Substitutions in a minibinder against a Pseudomonas tail fiber assembly protein

The target was a tail fiber assembly protein from Pseudomonas.

Target sequence: MRTFAQIQDEKLHWKFEQEDAPDFAENLVIVEITDLAPMPEEGWSYEGGDFMPPPPPTAEEIMARIQAKIAVERQQADDAIAPLQDAVDIDDATDTEILLLKNWKKFRVALNRLADQPGYPTSIEWPPIPT

Starting binder sequence: SRYNRKLIESAVNELIAKGEDKELLEKIKELLKELADAFKEGKVKEMEKIIKKIKKLSPDVEIHPSKSKNMVIVIIPTKRGNEAKFLLDRKKKN

Co-folded model of the target and the binder:
């Protein structure tokens, strides 16, 4: 079994295994990586015949990823809350909708308080998404 | 081609489960199943027609048959950044 990498935009795009040499069109850049150590992974750069792992993320990049996730999950909560709140406001909510509304509001409060966790930002306990 | 059809079904359904565009992906899934059938039977012109239909629906989908027509690379990128990447294999049994 042999391992091959397709290179795209000077990066390892994906890996696949097969017994025989691949015979795809020449515009697909495919390189055998069967015996490479360390084994390259998706997203590694490929230049001059060499694979290089991406650098580890900086503290600023880690913080940006955290803030981006908070924003996405807050928007999800806001979108879920709006129709539930409308049902409550017109006295038409079911018991299930009232409970779900409460759980989404708890989720949103937990997101707002993530920075208060003792492990923040290196060890974050993300609130579970309500169902 | 049950192997290839099951692979397509699983890979596309995983994208749908991640919240990608279900209506578009269902259409792509059915066309890929037709492609898998044509691929198994070696119907090169039918494969080309199906590939054009898929590219019309989603220009970023990559479909690369091997020169020997024994393998097809399929890569399905989506707007949310999820991807399905797999090989169709003409030699695989049901």
């Amino acid at each position: 079994m042999r391992t091959f990498a397709q290179i795209q935009d000077e990066k390892l795009h994906w890996k696949f295994e097969q017994e025989d040499a691949p015979d795809f069109a020449e515009n697909l850049v495919i390189v055998e990586i069967t015996d490479l150590a360390p084994m390259p992974e998706e997203g590694w750069s490929y230049e001059g015949g060499d694979f290089m792992p991406p650098p580890p993320p900086t503290a600023e990049e880690i913080m940006a990823r955290i803030q981006a996730k908070i924003a996405v999950e807050r928007q999800q909560a806001d979108d879920a809350i709006a129709p539930l709140q409308d049902a409550v406001d017109i006295d038409d909510a079911t018991d299930t909708e009232i409970l779900l509304l409460k759980n989404w509001k708890k989720f949103r409060v937990a997101l707002n308080r993530l920075a208060d966790q003792p492990g923040y930002p290196t060890s974050i306990e993300w609130p579970p998404i309500p169902t | 081609s049950r192997y290839n059809r099951k692979l397509i079904e699983s890979a596309v359904n995983e994208l749908i489960a991640k919240g990608e565009d279900k209506e578009l992906l269902e259409k792509i899934k059915e066309l890929l199943k037709e492609l898998a059938d044509a691929f198994k039977e070696g119907k090169v012109k039918e494969m080309e027609k199906i590939i054009k239909k898929i590219k019309k629906l989603s220009p970023d989908v990559e479909i690369h048959p091997s020169k020997s027509k024994n393998m097809v690379i399929v890569i399905i990128p989506t707007k949310r950044g999820n991807e399905a990447k797999f090989l169709l294999d003409r030699k695989k049994k049901n």

All structures and effects on binding described here were computed rather than measured, and they may be mistaken.

Trial 1 made the substitution K79→P in a binder loop, where the lysine had no lasting contact with the target. The variant ranked far higher and became the running best. The proline also stayed clear of the target, but binder M71, I73 and I75 gained contacts with target P22, F16 and H13, respectively. Proline restricts the backbone, so it may have steadied the loop and helped to seat the neighboring strands.

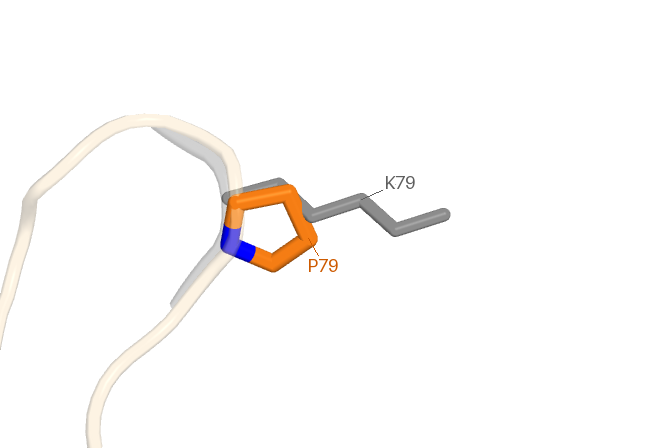
K79→P, with the old side chain gray and the new one orange; target residues, blue in the close-ups, are too distant to appear here. Only one of the repeated predictions is pictured each time, with dashes for its possible hydrogen bonds; the discussion ignores those that don't recur across predictions.

Trial 2 introduced I73→M on the binder's second strand, where isoleucine lay against target W14, F16 and F24. This was predicted to strengthen binding and was carried forward. Methionine kept those aromatic partners and also reached target Q6 and L28, although binder M71 left target P22 and binder D89 lost a hydrogen bond to target Q18. A longer, flexible nonpolar chain probably followed this surface better than a branched one.

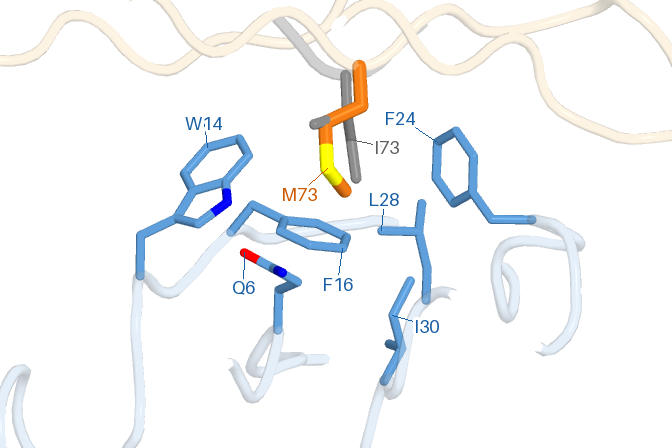
I73→M among target Q6, W14, F16, F24, L28 and I30.

Trial 3 combined E83→K + F86→R on the binder's third strand. The glutamate had rested against target H13 and hydrogen-bonded to it, while the phenylalanine only grazed target W14. The pair ranked far lower than the running best. Lysine merely brushed target H13 and E42, and arginine found no steady partner. The lost hydrogen bond could have been responsible, as could a charge replacing a ring that may support the binder's fold.

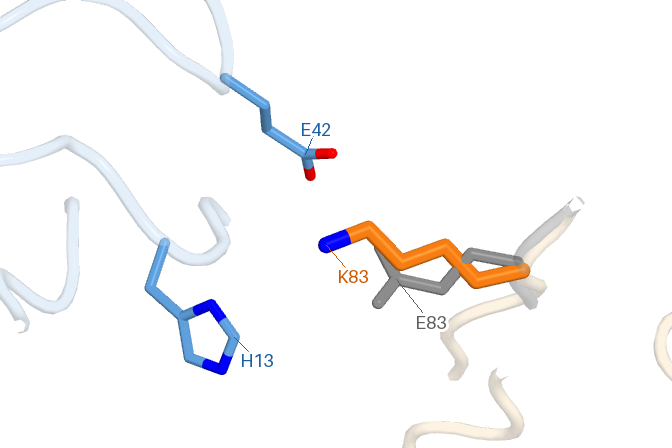
E83→K beside target H13 and E42, with the old binder laid onto the new pose.

Trial 4 tested E30→K + K85→P. Binder E30, in the second helix, had no regular target contact, whereas K85, on the third strand, lay along target H13 and W14 and formed a salt bridge with target E42. Together the substitutions were expected to hurt greatly, and they were dropped. The complex could not be modelled with confidence, so no new contacts could be read. Proline removes both the charge and a backbone hydrogen-bond donor from the strand, making it the likelier cause.

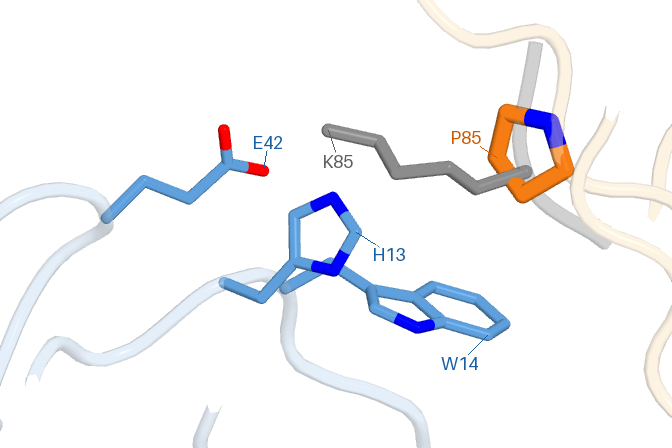
K85→P near target H13, W14 and E42, with the variant laid onto the earlier design's pose.

Trial 5 changed the same lysine alone, K85→Y, replacing the binder's link to target H13, W14 and E42. Binding was predicted to weaken sharply. Tyrosine held no stable contact and the binder shifted, drawing its M73 away from target Q6 and L28. Lysine appeared to suit this site because its slender chain can lie against rings while its charged tip meets a glutamate, a combination tyrosine cannot offer.

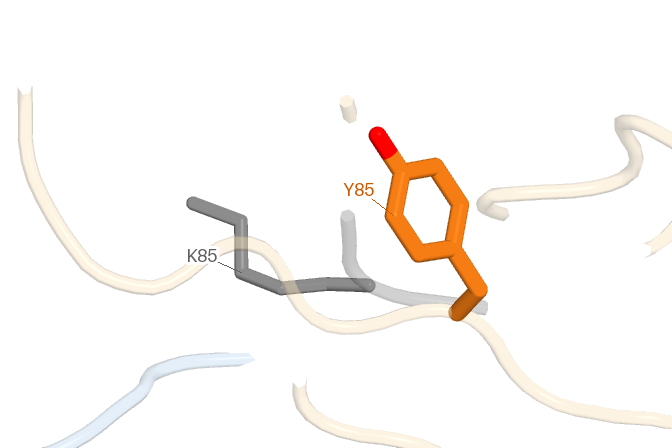
K85→Y, with the old binder laid onto the new pose and no target residue near enough to draw.

Trial 6 paired K40→M + M71→L. Binder K40, in the second helix, had no steady target partner, and M71, on the second strand, touched target Q18. This design ranked higher, and both substitutions entered the running best. Leucine contacted target Q18, P22 and F24, and binder K91 gained a salt bridge with target D20. Binder M40 remained off the interface, so the leucine's fit was the more direct explanation, though neither substitution was tested alone.

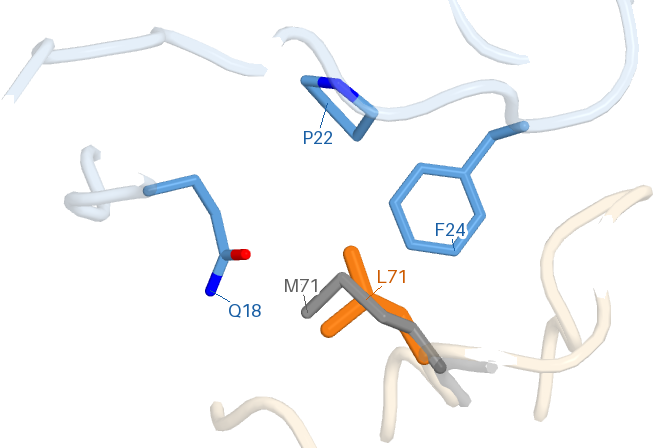
M71→L beside target Q18, P22 and F24.

Trial 7 made H64→A on the binder's first strand, where histidine leaned on target L28. It ranked lower than the running best. Alanine came only faintly into contact with target F24 and L28, suggesting that a methyl group was too short to cover this nonpolar patch.

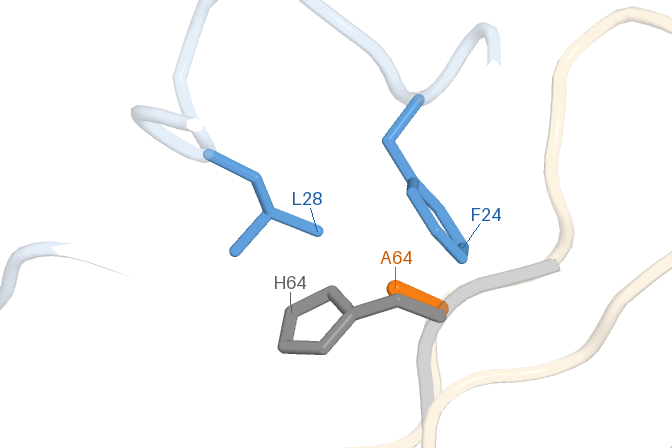
H64→A near target F24 and L28.

Trial 8 introduced L87→G on the binder's third strand, where leucine met target W14, F16 and Q18. The substitution was predicted to weaken binding greatly. Glycine retained only a trace of contact with target W14, and binder M73 lost target F16 and L28. Removing the side chain probably left the aromatic surface poorly covered, and glycine's flexibility may also have loosened the strand.

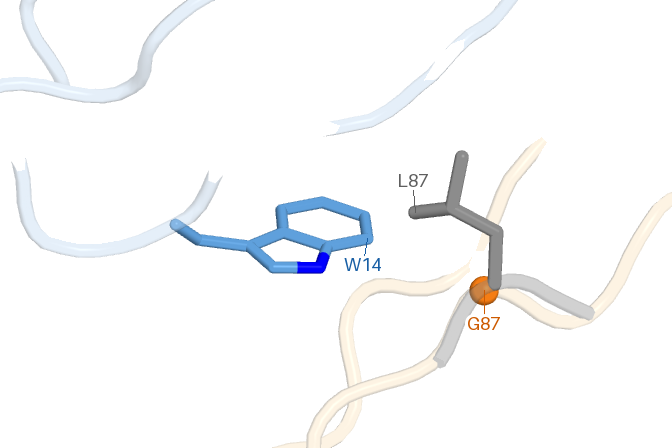
L87→G near target W14, with the old binder laid onto the new pose.

Trial 9 tested L71→H, replacing the binder leucine that sat against target Q18, P22 and F24. The result ranked far lower. Histidine still reached target Q18 and F24 but missed P22, while binder M73 lost target Q6 and binder L87 lost target Q18. A flat, polar ring seemed to fit less well than leucine and to unsettle its neighbors.

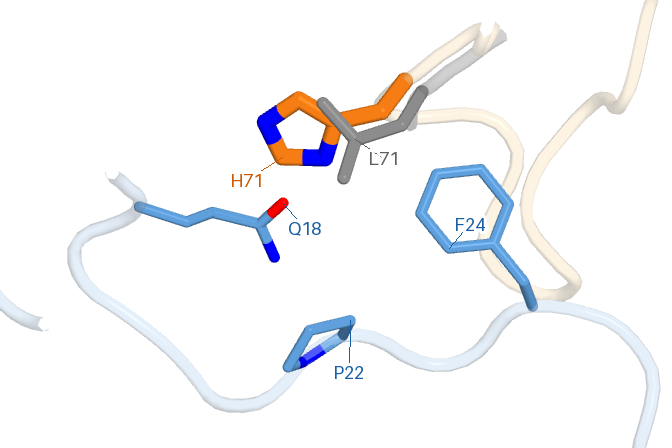
L71→H with target Q18, P22 and F24.

Trial 10 made K67→L in a binder loop. The lysine touched target D23 and F24, and its backbone hydrogen-bonded to the backbone of target D23. The ranking was essentially unchanged, so the running best kept lysine. Leucine preserved all of these interactions and added target A25. A bond between backbones needs no particular side chain, which may explain the tolerance.

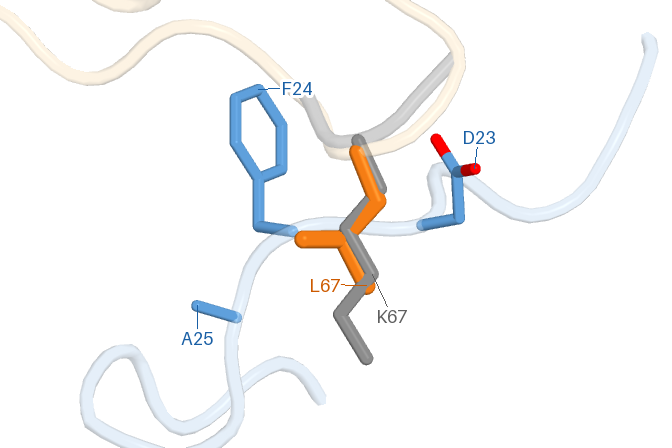
K67→L alongside target D23, F24 and A25.

Trial 11 reversed a charge with K91→E, at the binder loop position that formed a salt bridge with target D20. It was expected neither to help nor to hurt, and was not kept. Glutamate had no persistent target contact, and binder L71 slipped off target P22. The salt bridge apparently contributed little, as is common for charge pairs exposed to water.

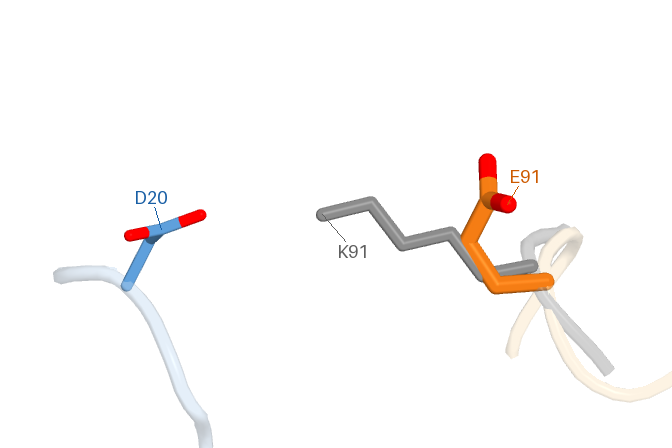
K91→E near target D20.

Trial 12 introduced L71→F at the binder position facing target Q18, P22 and F24. This was expected to hurt. Despite its size, phenylalanine kept only target Q18. Taken with the histidine result, this suggested that the site accommodated a compact aliphatic side chain better than a ring, and that being nonpolar was not sufficient.

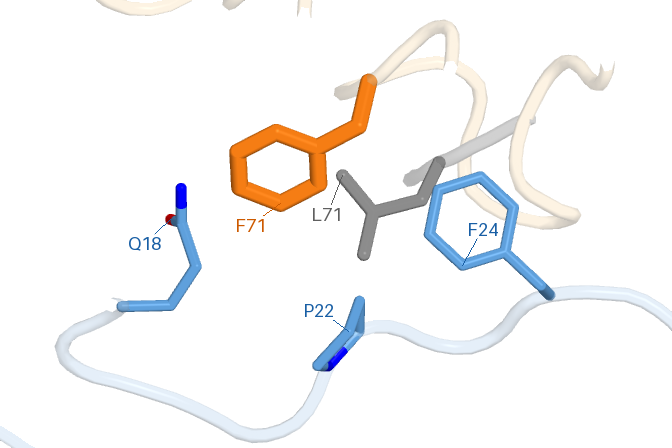
L71→F beside target Q18, P22 and F24.

Trial 13 combined H64→F + M73→L. Binder H64 had touched target L28, and binder M73 had spanned target Q6, W14, F16, F24 and L28. The combination ranked lower than the running best. Phenylalanine contacted both target F24 and L28, but leucine fell short of target Q6 and F16, and binder L87 lost target W14. The shorter reach at position 73 was a plausible cause, consistent with the earlier preference for methionine over isoleucine, but the phenylalanine's own effect remained unknown.

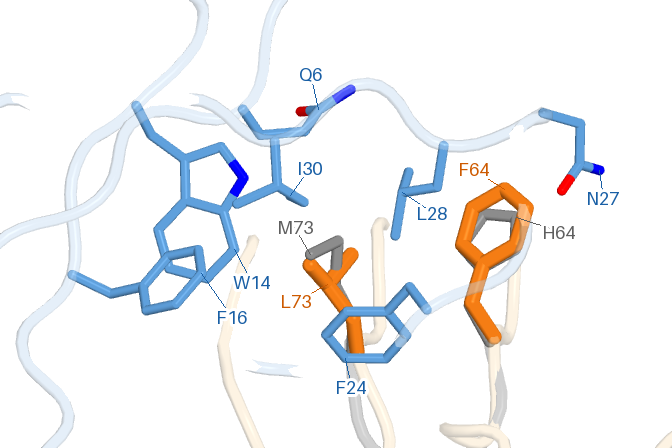
H64→F + M73→L among target Q6, W14, F16, F24, N27, L28 and I30.

Trial 14 paired P65→M + K85→F. Binder P65, on the first strand, skimmed target F24, while binder K85 engaged target H13, W14 and E42. Predicted binding weakened greatly. Methionine made no more contact than proline had, phenylalanine failed to settle against the target, and the bridge from binder K91 to target D20 disappeared. The resemblance to the tyrosine variant pointed to the loss of K85, although replacing the proline may have contributed.

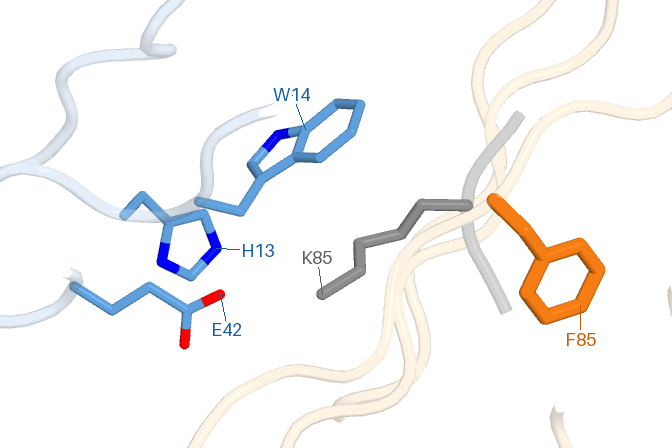
K85→F near target H13, W14 and E42.

Trial 15 tested I75→T on the binder's second strand, where isoleucine rested on target H13. The variant ranked lower. Threonine scarcely reached that histidine, and binder M73 lost target L28. Because threonine keeps the branching that suits a strand, the cost probably came from its smaller size and greater polarity.

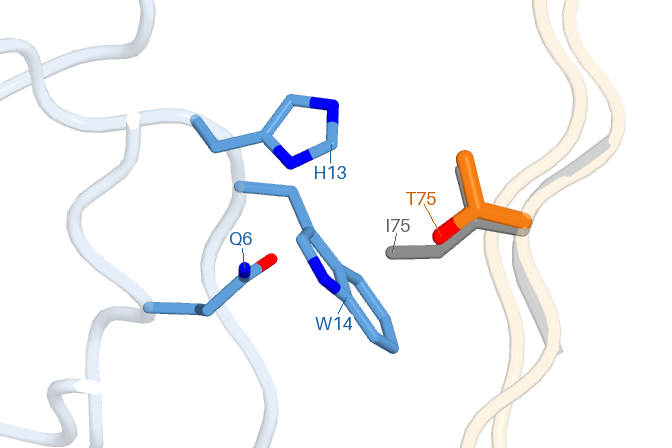
I75→T with target Q6, H13 and W14.

Trial 16 made I75→F + F86→S, changing the binder isoleucine against target H13 and the binder phenylalanine at the fringe of target W14. The two together were expected to hurt severely. The new ring nevertheless contacted target Q6, H13 and W14, and serine stayed marginal. Hydrogen bonds formed from binder K85 to the backbone of target H13 and from binder D89 to target Q18, while binder M73 lost target L28. These contacts did not explain so large a drop; losing F86 may have destabilized the binder itself.

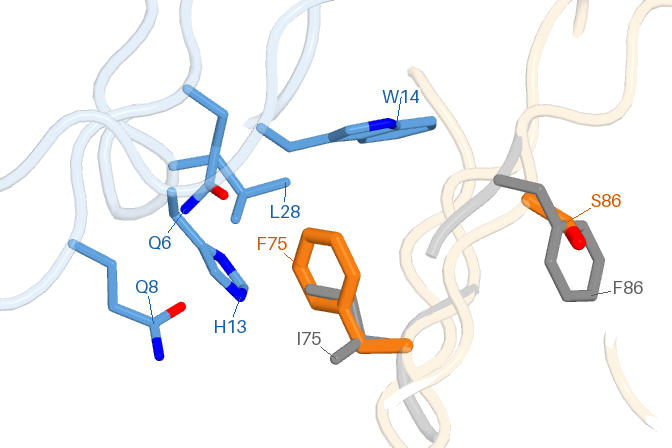
I75→F + F86→S near target Q6, Q8, H13, W14 and L28, with the old binder laid onto the new pose.

Trial 17 changed the same binder residues, next to target H13 and W14, with I75→Q + F86→V. This design ranked lower than the running best. Glutamine hydrogen-bonded to target Q6 instead of resting on H13, and valine only grazed target W14. The hydrogen bonds gained in the previous trial appeared again, but binder M73 lost target Q6 and L28. The new polar bonds may not have repaid the lost nonpolar contact, though the effect of removing F86 could not be separated.

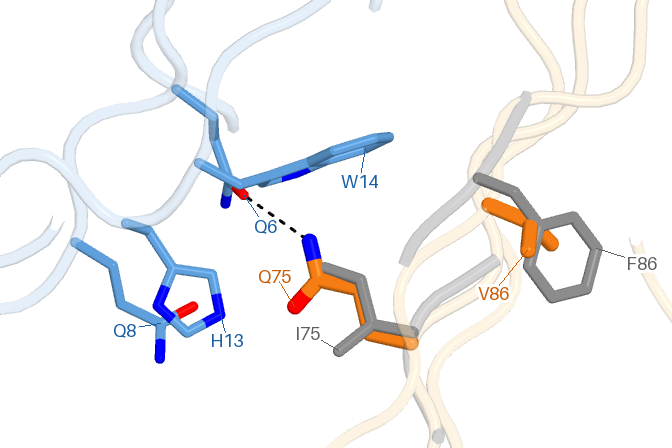
I75→Q + F86→V near target Q6, Q8, H13 and W14.

Trial 18 combined L87→P + K91→E. Binder L87 had covered target W14, F16 and Q18, and binder K91 had paired with target D20. The variant ranked far lower, and no reliable binding arrangement emerged. Since K91→E alone had been neutral, proline was the probable cause, removing leucine's contacts as glycine had and perhaps distorting the strand.

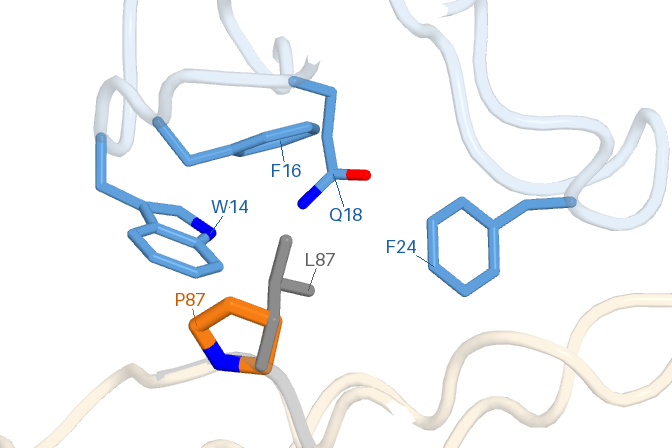
L87→P near target W14, F16, Q18 and F24, with the variant laid onto the earlier design's pose.

The best design overall came from trial 6 and carried K40→M + M71→L + I73→M + K79→P. It ranked far higher than the start, and its interface was predicted with confidence.

Final binder sequence: SRYNRKLIESAVNELIAKGEDKELLEKIKELLKELADAFMEGKVKEMEKIIKKIKKLSPDVEIHPSKSKNLVMVIIPTPRGNEAKFLLDRKKKN

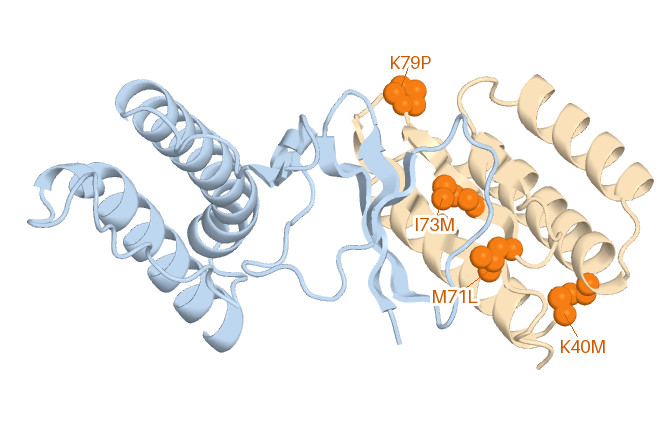
The whole final complex, with the target pale blue, the binder pale orange and the side chains that differ from the start as orange spheres.

The predictions favored a binder whose strands covered target W14, F16, F24 and their neighbors with well-fitted aliphatic side chains. In the binder, that meant leucine at 71, a long, flexible methionine at 73, leucine at 87, and isoleucine at 75 against target H13. They strongly favored lysine at binder position 85, lying along target H13 and W14 and pairing with target E42, and preferred histidine to alanine at binder position 64 for reaching target L28. Binder E83 hydrogen-bonded to target H13, and the binder loop from S66 to S68 held target D23, though the worth of those bonds was never isolated. Away from the target, proline at binder position 79 brought a large predicted gain, while the interface positions 67 and 91 tolerated the substitutions tried.

The predictions disfavored rings at binder positions 71 and 85, smaller side chains at 64, 75 and 87, and designs with proline in the third strand. Every variant that replaced binder F86 also ranked lower, always alongside another substitution, so keeping it was the cautious reading. Extra contacts alone did not ensure a higher rank.